The starting design is a 66-residue, three-helix minibinder directed at small ribosomal subunit protein bS6 from Candidatus Lambdaproteobacteria.

Target sequence: MVTREYELMVVADGRMTAEENEVVLKRHREVIKKNGGKILSEVDWGRRKLSYSINKRSHGIYSILYLEANGAVLTETQKQLGYDEQILKFFVVQVDSAKKAKADFEALKAEPTKHSKLMTDIVGA

Starting binder: GESEEAREMREPLREFYSEANEDEEAQRRIARLFAEFARQAGVDFSSPIAAYLLAMEAMEKILENQ

In silico complex, binder last:
């Protein structure tokens, strides 16, 4: 019964047009809302190359949703995302503050190389 | 010139990268781990997904041969 804040990444088939992607996202936004969840904000990260193991030469359309939800909302949302053939990948992570998490993601989007050095050092260590 | 140590690290990194792309629990674990490592280095990530995406990008660059 307790609601918490979440960051949800949704990766849709990159072959879709922006219009088709919006139809797909609208369907999943309605699943969230219909089950009592609340969409606090969204960030469009855009069409990007998929990572190695999903599809080596394909692209995905990345959308980040910031939610307030309980466990039941998350369970149903992930179930419907998993059934949707247009959704290639998704994962949800609890955050302390959706507002702060959004701000950090927007900072990444604005200056993608700022943190690359740090992460390369962490991975290479 | 790639050292032998670097070469030996490449295969475990490749396996880790593959898990991070396919397994939701591994993805979540990586997001939290790298956010914590960044925090310890003085960078505060309140977005675990941002940390995850940066970590994945760094791994891709390391795994691409030169």
């Amino acid at each position: 019964m307790v609601t918490r804040e979440y960051e949800l990444m949704v990766v849709a088939d990159g072959r879709m047009t922006a219009e088709e992607n919006e139809v797909v996202l609208k369907r999943h936004r309605e699943v969230i809302k219909k089950n009592g969840g609340k969409i606090l904000s969204e960030v469009d990260w855009g069409r990007r190359k998929l990572s190695y193991s999903i599809n080596k030469r394909s692209h995905g359309i990345y959308s980040i949703l910031y939610l307030e939800a309980n466990g039941a909302v998350l369970t149903e949302t992930q179930k419907q995302l998993g059934y949707d053939e247009q959704i290639l990948k998704f994962f949800v992570v609890q955050v302390d503050s959706a507002k702060k998490a959004k701000a950090d993601f927007e900072a990444l989007k604005a200056e993608p190389t700022k943190h690359s050095k740090l992460m390369t050092d962490i991975v290479g260590a | 010139g790639e050292s032998e140590e670097a070469r030996e690290m490449r295969e475990p990194l490749r396996e880790f990268y593959s898990e991070a792309n396919e397994d939701e629990e591994a993805q979540r674990r990586i997001a939290r781990l790298f956010a914590e490592f960044a925090r310890q280095a003085g960078v505060d990530f309140s977005s675990p997904i941002a940390a995850y995406l940066l970590a994945m990008e760094a791994m891709e660059k390391i795994l691409e041969n030169q």

All structures and binding outcomes here come from computation, not experiment.

Binder helix 3 lies across the target's strands, with Ile49 against target Glu7, Leu8, Met9 and Phe91, and continues along the C-terminal helical region. The preceding binder loop hydrogen-bonds to target Glu7 and Asp104. Helix 2 reaches target Phe91 at one end and Ile122 at the other, while helix 1 meets target Ser51, Tyr52 and Val123.

## Round 1: E24Q+S47A+M59Q

With E24Q+S47A+M59Q in the binder, predicted affinity falls. Ala47 lacks the hydroxyl that Ser47 offers target Glu7, Gln59 puts a polar group where methionine meets target Val123, and Gln24 neutralizes a peripheral charge. The variant cannot be placed reliably, and no single substitution can be blamed.

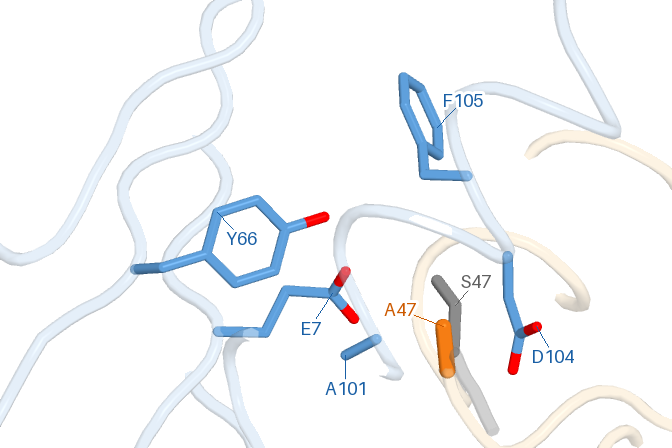
S47A near target Glu7, Ala101 and Asp104, with the old side chain gray, the new one orange and target residues blue. Here and below, any dashes link polar atoms that lie close in one sampled model; some don't hold up in repeat predictions, and the text doesn't count them.

## Round 2: I49R

Introducing I49R sharply decreases predicted affinity and leaves the binding mode uncertain. Although target Glu7 is nearby, a long, charged arginine probably suits the greasy surface of target Met9 and Phe91 poorly.

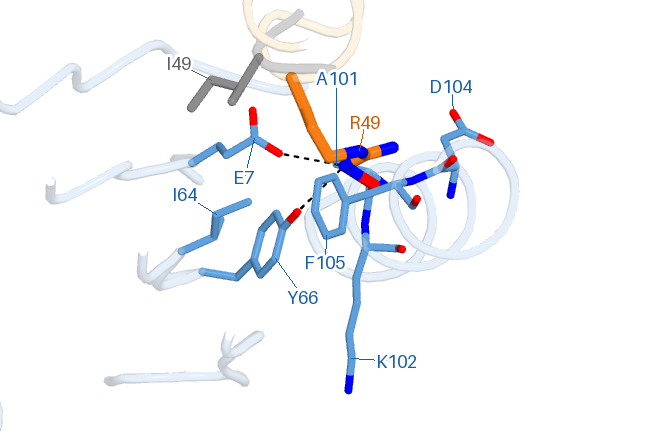
I49R with target Glu7, Ile64 and Phe105.

## Round 3: I49Y

I49Y is a predicted setback, again without a dependable pose. Tyrosine offers nonpolar surface, but its rigid ring may be too bulky for the space isoleucine fills.

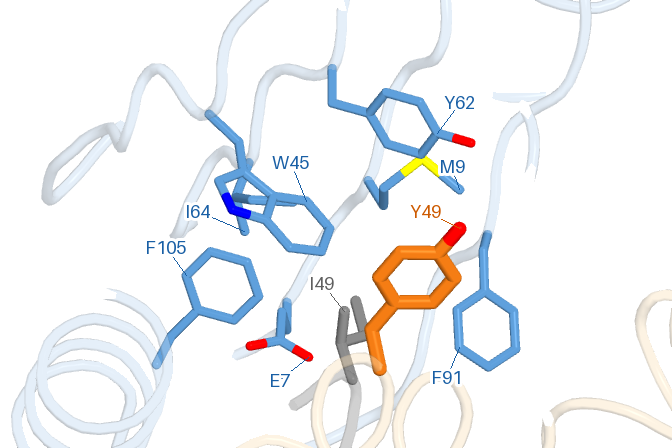
I49Y among target Met9, Trp45, Phe91 and Phe105.

## Round 4: S46R+S47Q+L54Q

When the binder takes S46R+S47Q+L54Q, predicted affinity falls steeply, and no clear pose emerges. Two small loop residues beside target Asp104 and Glu7 grow larger, while the leucine against target Leu108, His115 and Met119 turns polar. Either crowding or lost hydrophobic contact could contribute.

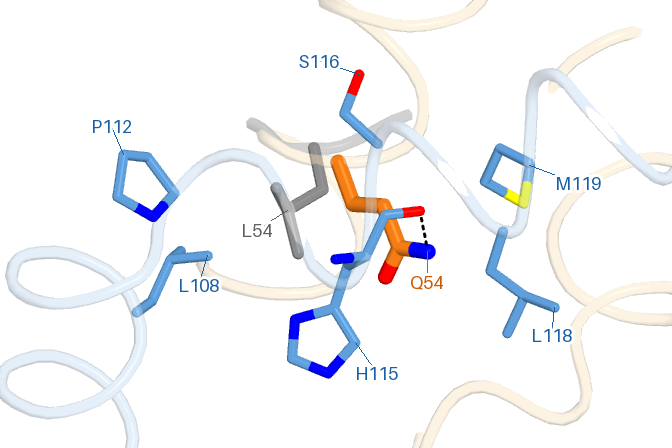
L54Q with target Leu108, His115 and Met119.

## Round 5: P12K

Introducing P12K greatly increases predicted affinity, and the variant becomes the incumbent. Neither residue makes lasting contact with the target, so the effect appears indirect: removing proline may let helix 1 form more regularly. Binder Met9 and Leu13 now reach target Ile122, and Arg10 hydrogen-bonds to its backbone, although Phe34 and Val43 give up some contacts.

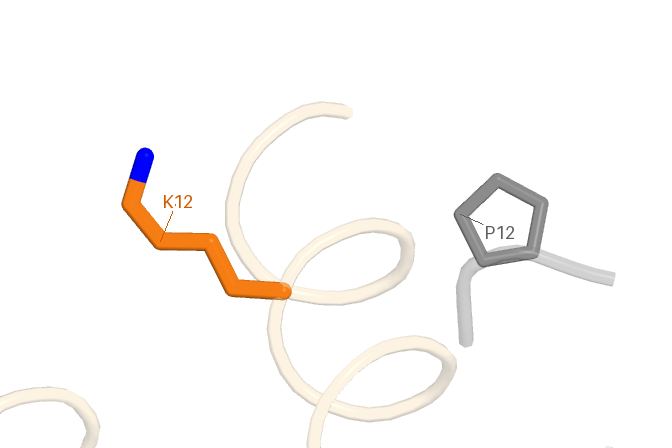
P12K, with the old binder laid onto the new pose and no target residue close enough to draw.

## Round 6: Y17F+A31T+S46K

Y17F+A31T+S46K is a large predicted setback. Phe17 loses tyrosine's contact with target Tyr52, Thr31 only grazes target Phe91, and Lys46 preserves serine's contacts with target Lys100 and Asp104. Binder Arg10 and Leu13 also release target Ile122. The losses in helix 1 are a plausible cause.

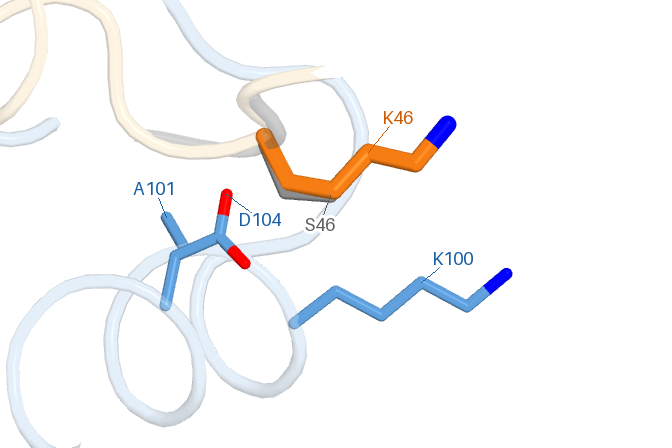
S46K beside target Lys100, Ala101 and Asp104.

## Round 7: N21Q+F45K+E60N

With N21Q+F45K+E60N, predicted affinity drops sharply and placement becomes unreliable. In the incumbent, Asn21 and Glu60 hydrogen-bond to target Lys89 and Ser51, respectively, and Phe45 rests on target His115. Altering the reach of both polar residues while exchanging a ring for a charge may disturb all of these sites.

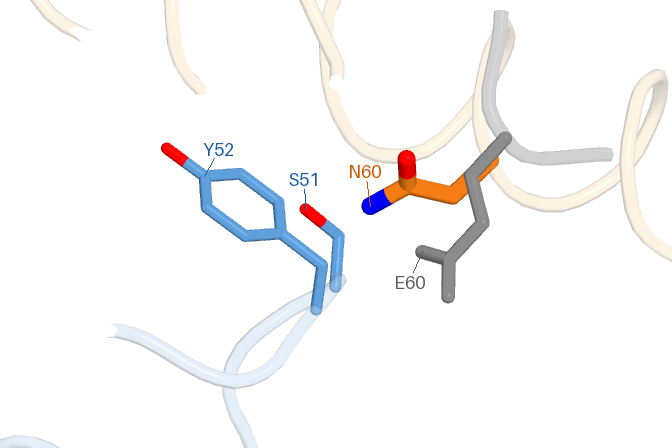
E60N near target Ser51 and Tyr52.

## Round 8: R28I+I49V+K61Y

Introducing R28I+I49V+K61Y decreases predicted affinity. Ile28 contacts target Phe91 and Val93 but cannot supply arginine's hydrogen bond to the Val92 backbone. Val49 retains the backbone bond to target Glu7, trading Leu8 and Val93 for Phe105. Tyr61 meets target Thr120 instead of Val123, and helix 1 loses packing against target Ile122. The individual effects are unresolved.

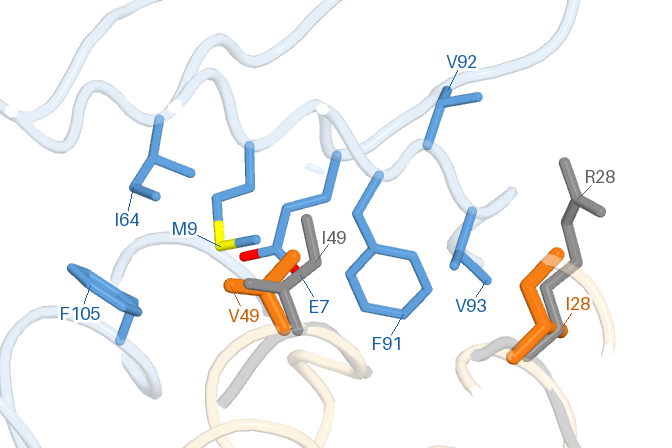
I49V and R28I with target Glu7, Met9, Phe91 and Val92.

## Round 9: N21W+Y52Q+K61W

For N21W+Y52Q+K61W, the prediction is a major setback with no trustworthy pose. Binder Asn21 and Tyr52, both hydrogen-bonded to target Lys89, are replaced, and the ring against target Phe91 disappears. Bulky tryptophans may also be hard to accommodate, including where Lys61 lies along target Val123.

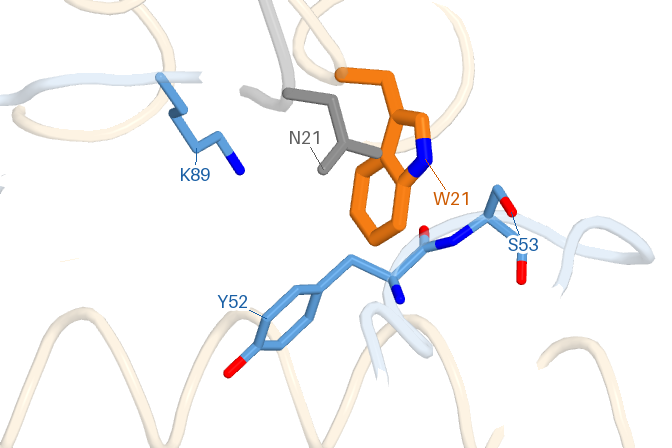
N21W near target Tyr52, Ser53 and Lys89, with the variant laid onto the earlier pose.

## Round 10: L53I

With L53I alone, predicted affinity falls sharply. Isoleucine still touches target Trp45 and Phe105, so local contacts do not explain the result. Branching nearer the backbone may shift helix 3, since binder Glu57 leaves target Met119, and binder Met9 and Leu13 leave Ile122.

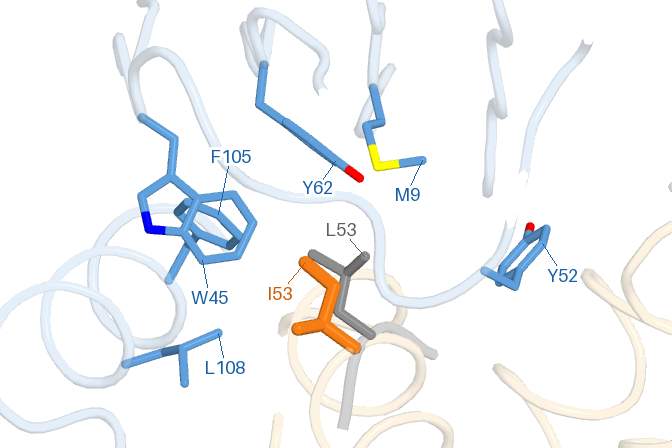
L53I with target Met9, Trp45 and Phe105.

## Round 11: F34L+S46N+L53F

Introducing F34L+S46N+L53F greatly decreases predicted affinity and leaves the pose unresolved. The side chain against target Leu118 and Ile122 shrinks, the one against Trp45 and Phe105 grows, and the loop changes beside Asp104. Together with round 10, this suggests that hydrophobic shape matters at position 53, though phenylalanine is not tested alone.

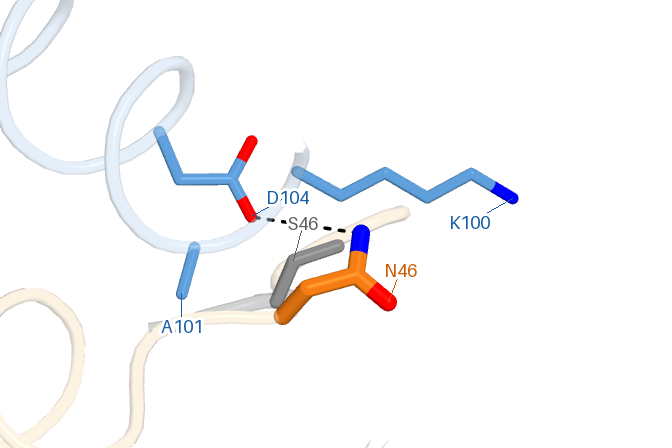
S46N beside target Lys100, Ala101 and Asp104.

## Round 12: F45I+Y52F+L54V

F45I+Y52F+L54V produces a large predicted setback. Ile45 only brushes target His115. Phe52 stays against target Phe91 but lacks the hydroxyl that bonds to Lys89, and the shorter Val54 no longer reaches target Met119. Binder Arg10 also loses its bond to target Ile122. These losses may add up.

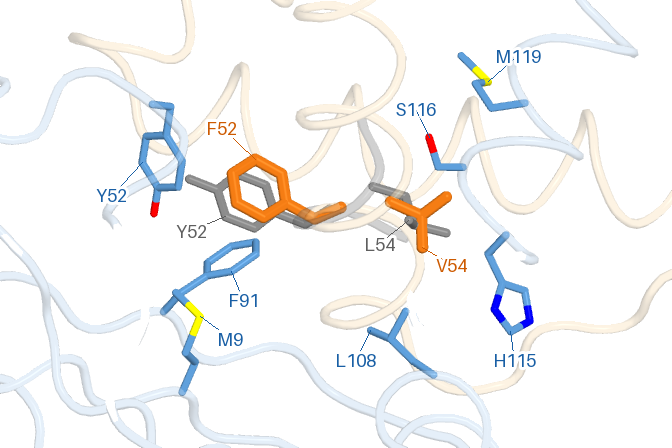
L54V and Y52F with target Phe91, Leu108, His115 and Met119.

## Round 13: E24Q

When E24Q is made alone, predicted affinity falls steeply. The local contacts do not account for this: where glutamate skims the surface, glutamine hydrogen-bonds to target Gln78 and the Val92 backbone and lies against Phe91. Elsewhere, binder Arg10 and Leu13 detach from target Ile122, which may outweigh the gain.

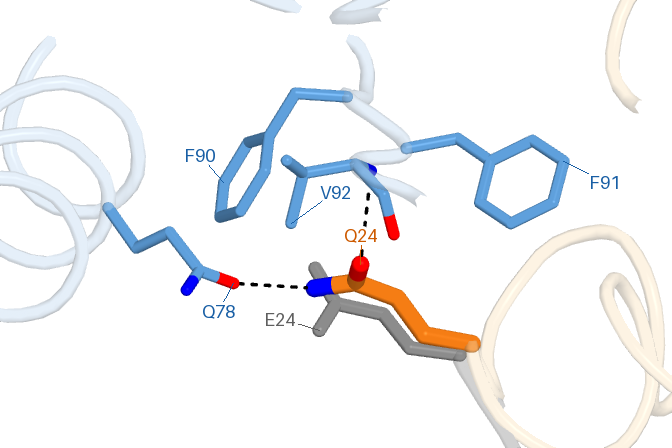
E24Q with target Gln78, Phe90, Phe91 and Val92.

## Round 14: F37Y+S46K+A58T

Introducing F37Y+S46K+A58T increases predicted affinity, and all three substitutions enter the incumbent. Tyr37 keeps phenylalanine's contacts with target Leu118 and Ile122, and Lys46 keeps the backbone bond to Asp104. The larger Thr58 reaches target Ile122 as well as Met119, while binder Arg10 gains a bond to the Ala125 backbone. Closer engagement of the target's C-terminus may explain the improvement, but no substitution is isolated.

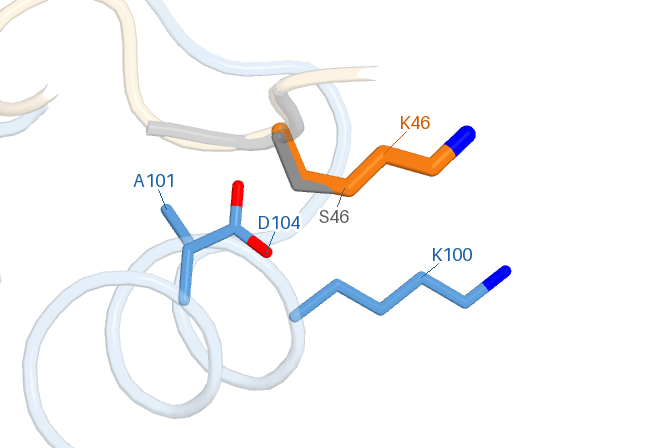
S46K with target Lys100, Ala101 and Asp104.

## Round 15: R28I+F34N+A38L

The predicted result of R28I+F34N+A38L is a severe setback. Ile28 again forfeits the bond to target Val92, and polar Asn34 makes only marginal contact where phenylalanine covers target Ile122. Leu38 extends beyond target Leu118 to Met119 and Ile122, but binder Arg10 loses its bonds to Ile122 and Val123. The added packing apparently cannot compensate.

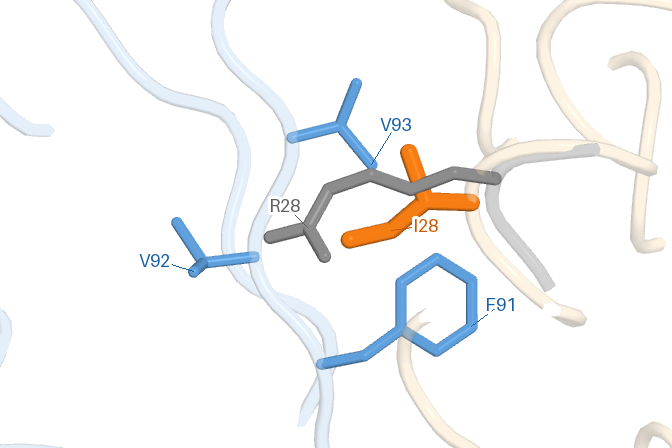
R28I with target Phe91, Val92 and Val93.

## Round 16: R10H

With R10H in the binder, predicted affinity drops sharply. Arginine hydrogen-bonds to the backbone of target Ile122, Val123 and Ala125, whereas histidine makes no sustained contact. It probably lacks the reach and multiple donors needed to hold this terminal segment.

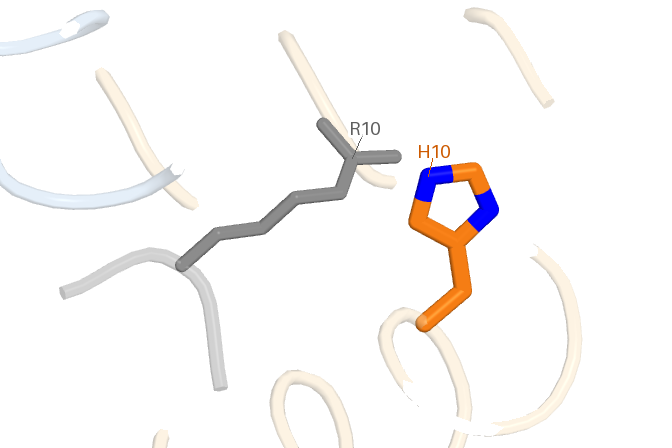
R10H, with the old binder laid onto the new pose and no target residue near enough to draw.

## Round 17: E24Q+Q27M+I49V

Introducing E24Q+Q27M+I49V increases predicted affinity, and the variant replaces the incumbent. Gln24 hydrogen-bonds to the backbone of target Phe90 and Val92, and Met27 adds contact with target Lys89 while staying against Phe91. Val49 gives up target Leu8 and Val93 but keeps its other partners. Unlike in round 13, Gln24 arrives without costing Arg10 its hold, so its value seems to depend on context. No substitution can be credited individually.

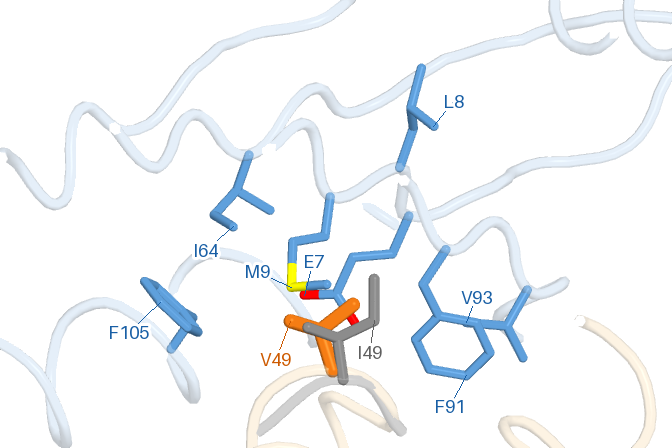
I49V with target Glu7, Met9, Phe91 and Phe105.

## Final design and target preferences

The best design carries P12K+E24Q+Q27M+F37Y+S46K+I49V+A58T. It has a confidently modelled interface and is predicted to bind far better than the start.

Final binder: GESEEAREMREKLREFYSEANEDQEAMRRIARLFAEYARQAGVDFKSPVAAYLLAMETMEKILENQ

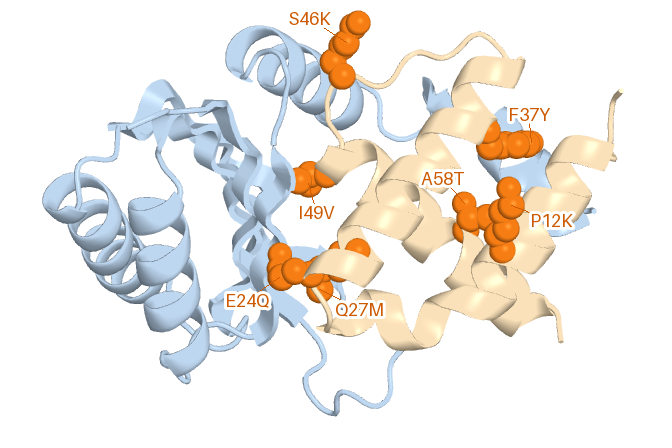
The final complex, with the target pale blue, the binder pale orange and side chains that differ from the start as orange spheres.

On the target's strands and adjoining Phe105, the predictions favor closely fitted aliphatic residues: valine or isoleucine at binder position 49 and leucine at 53. They disfavor arginine or tyrosine at 49 and even isoleucine at 53. Along the target's C-terminus, they favor arginine at binder position 10 to hold the backbone, and lysine over proline at 12.

Evidence from combined substitutions is less certain. It supports binder Tyr52 and Asn21 at target Lys89, Arg28 at the Val92 backbone, and Ser47 at Glu7. It also supports aromatic side chains at binder positions 34, 37 and 45, with leucine at 54, to cover target Leu108, His115, Leu118 and Ile122. Overall, the predictions argue against making these hydrophobic contacts smaller or more polar, and against local gains that loosen Arg10's hold on the target's C-terminus.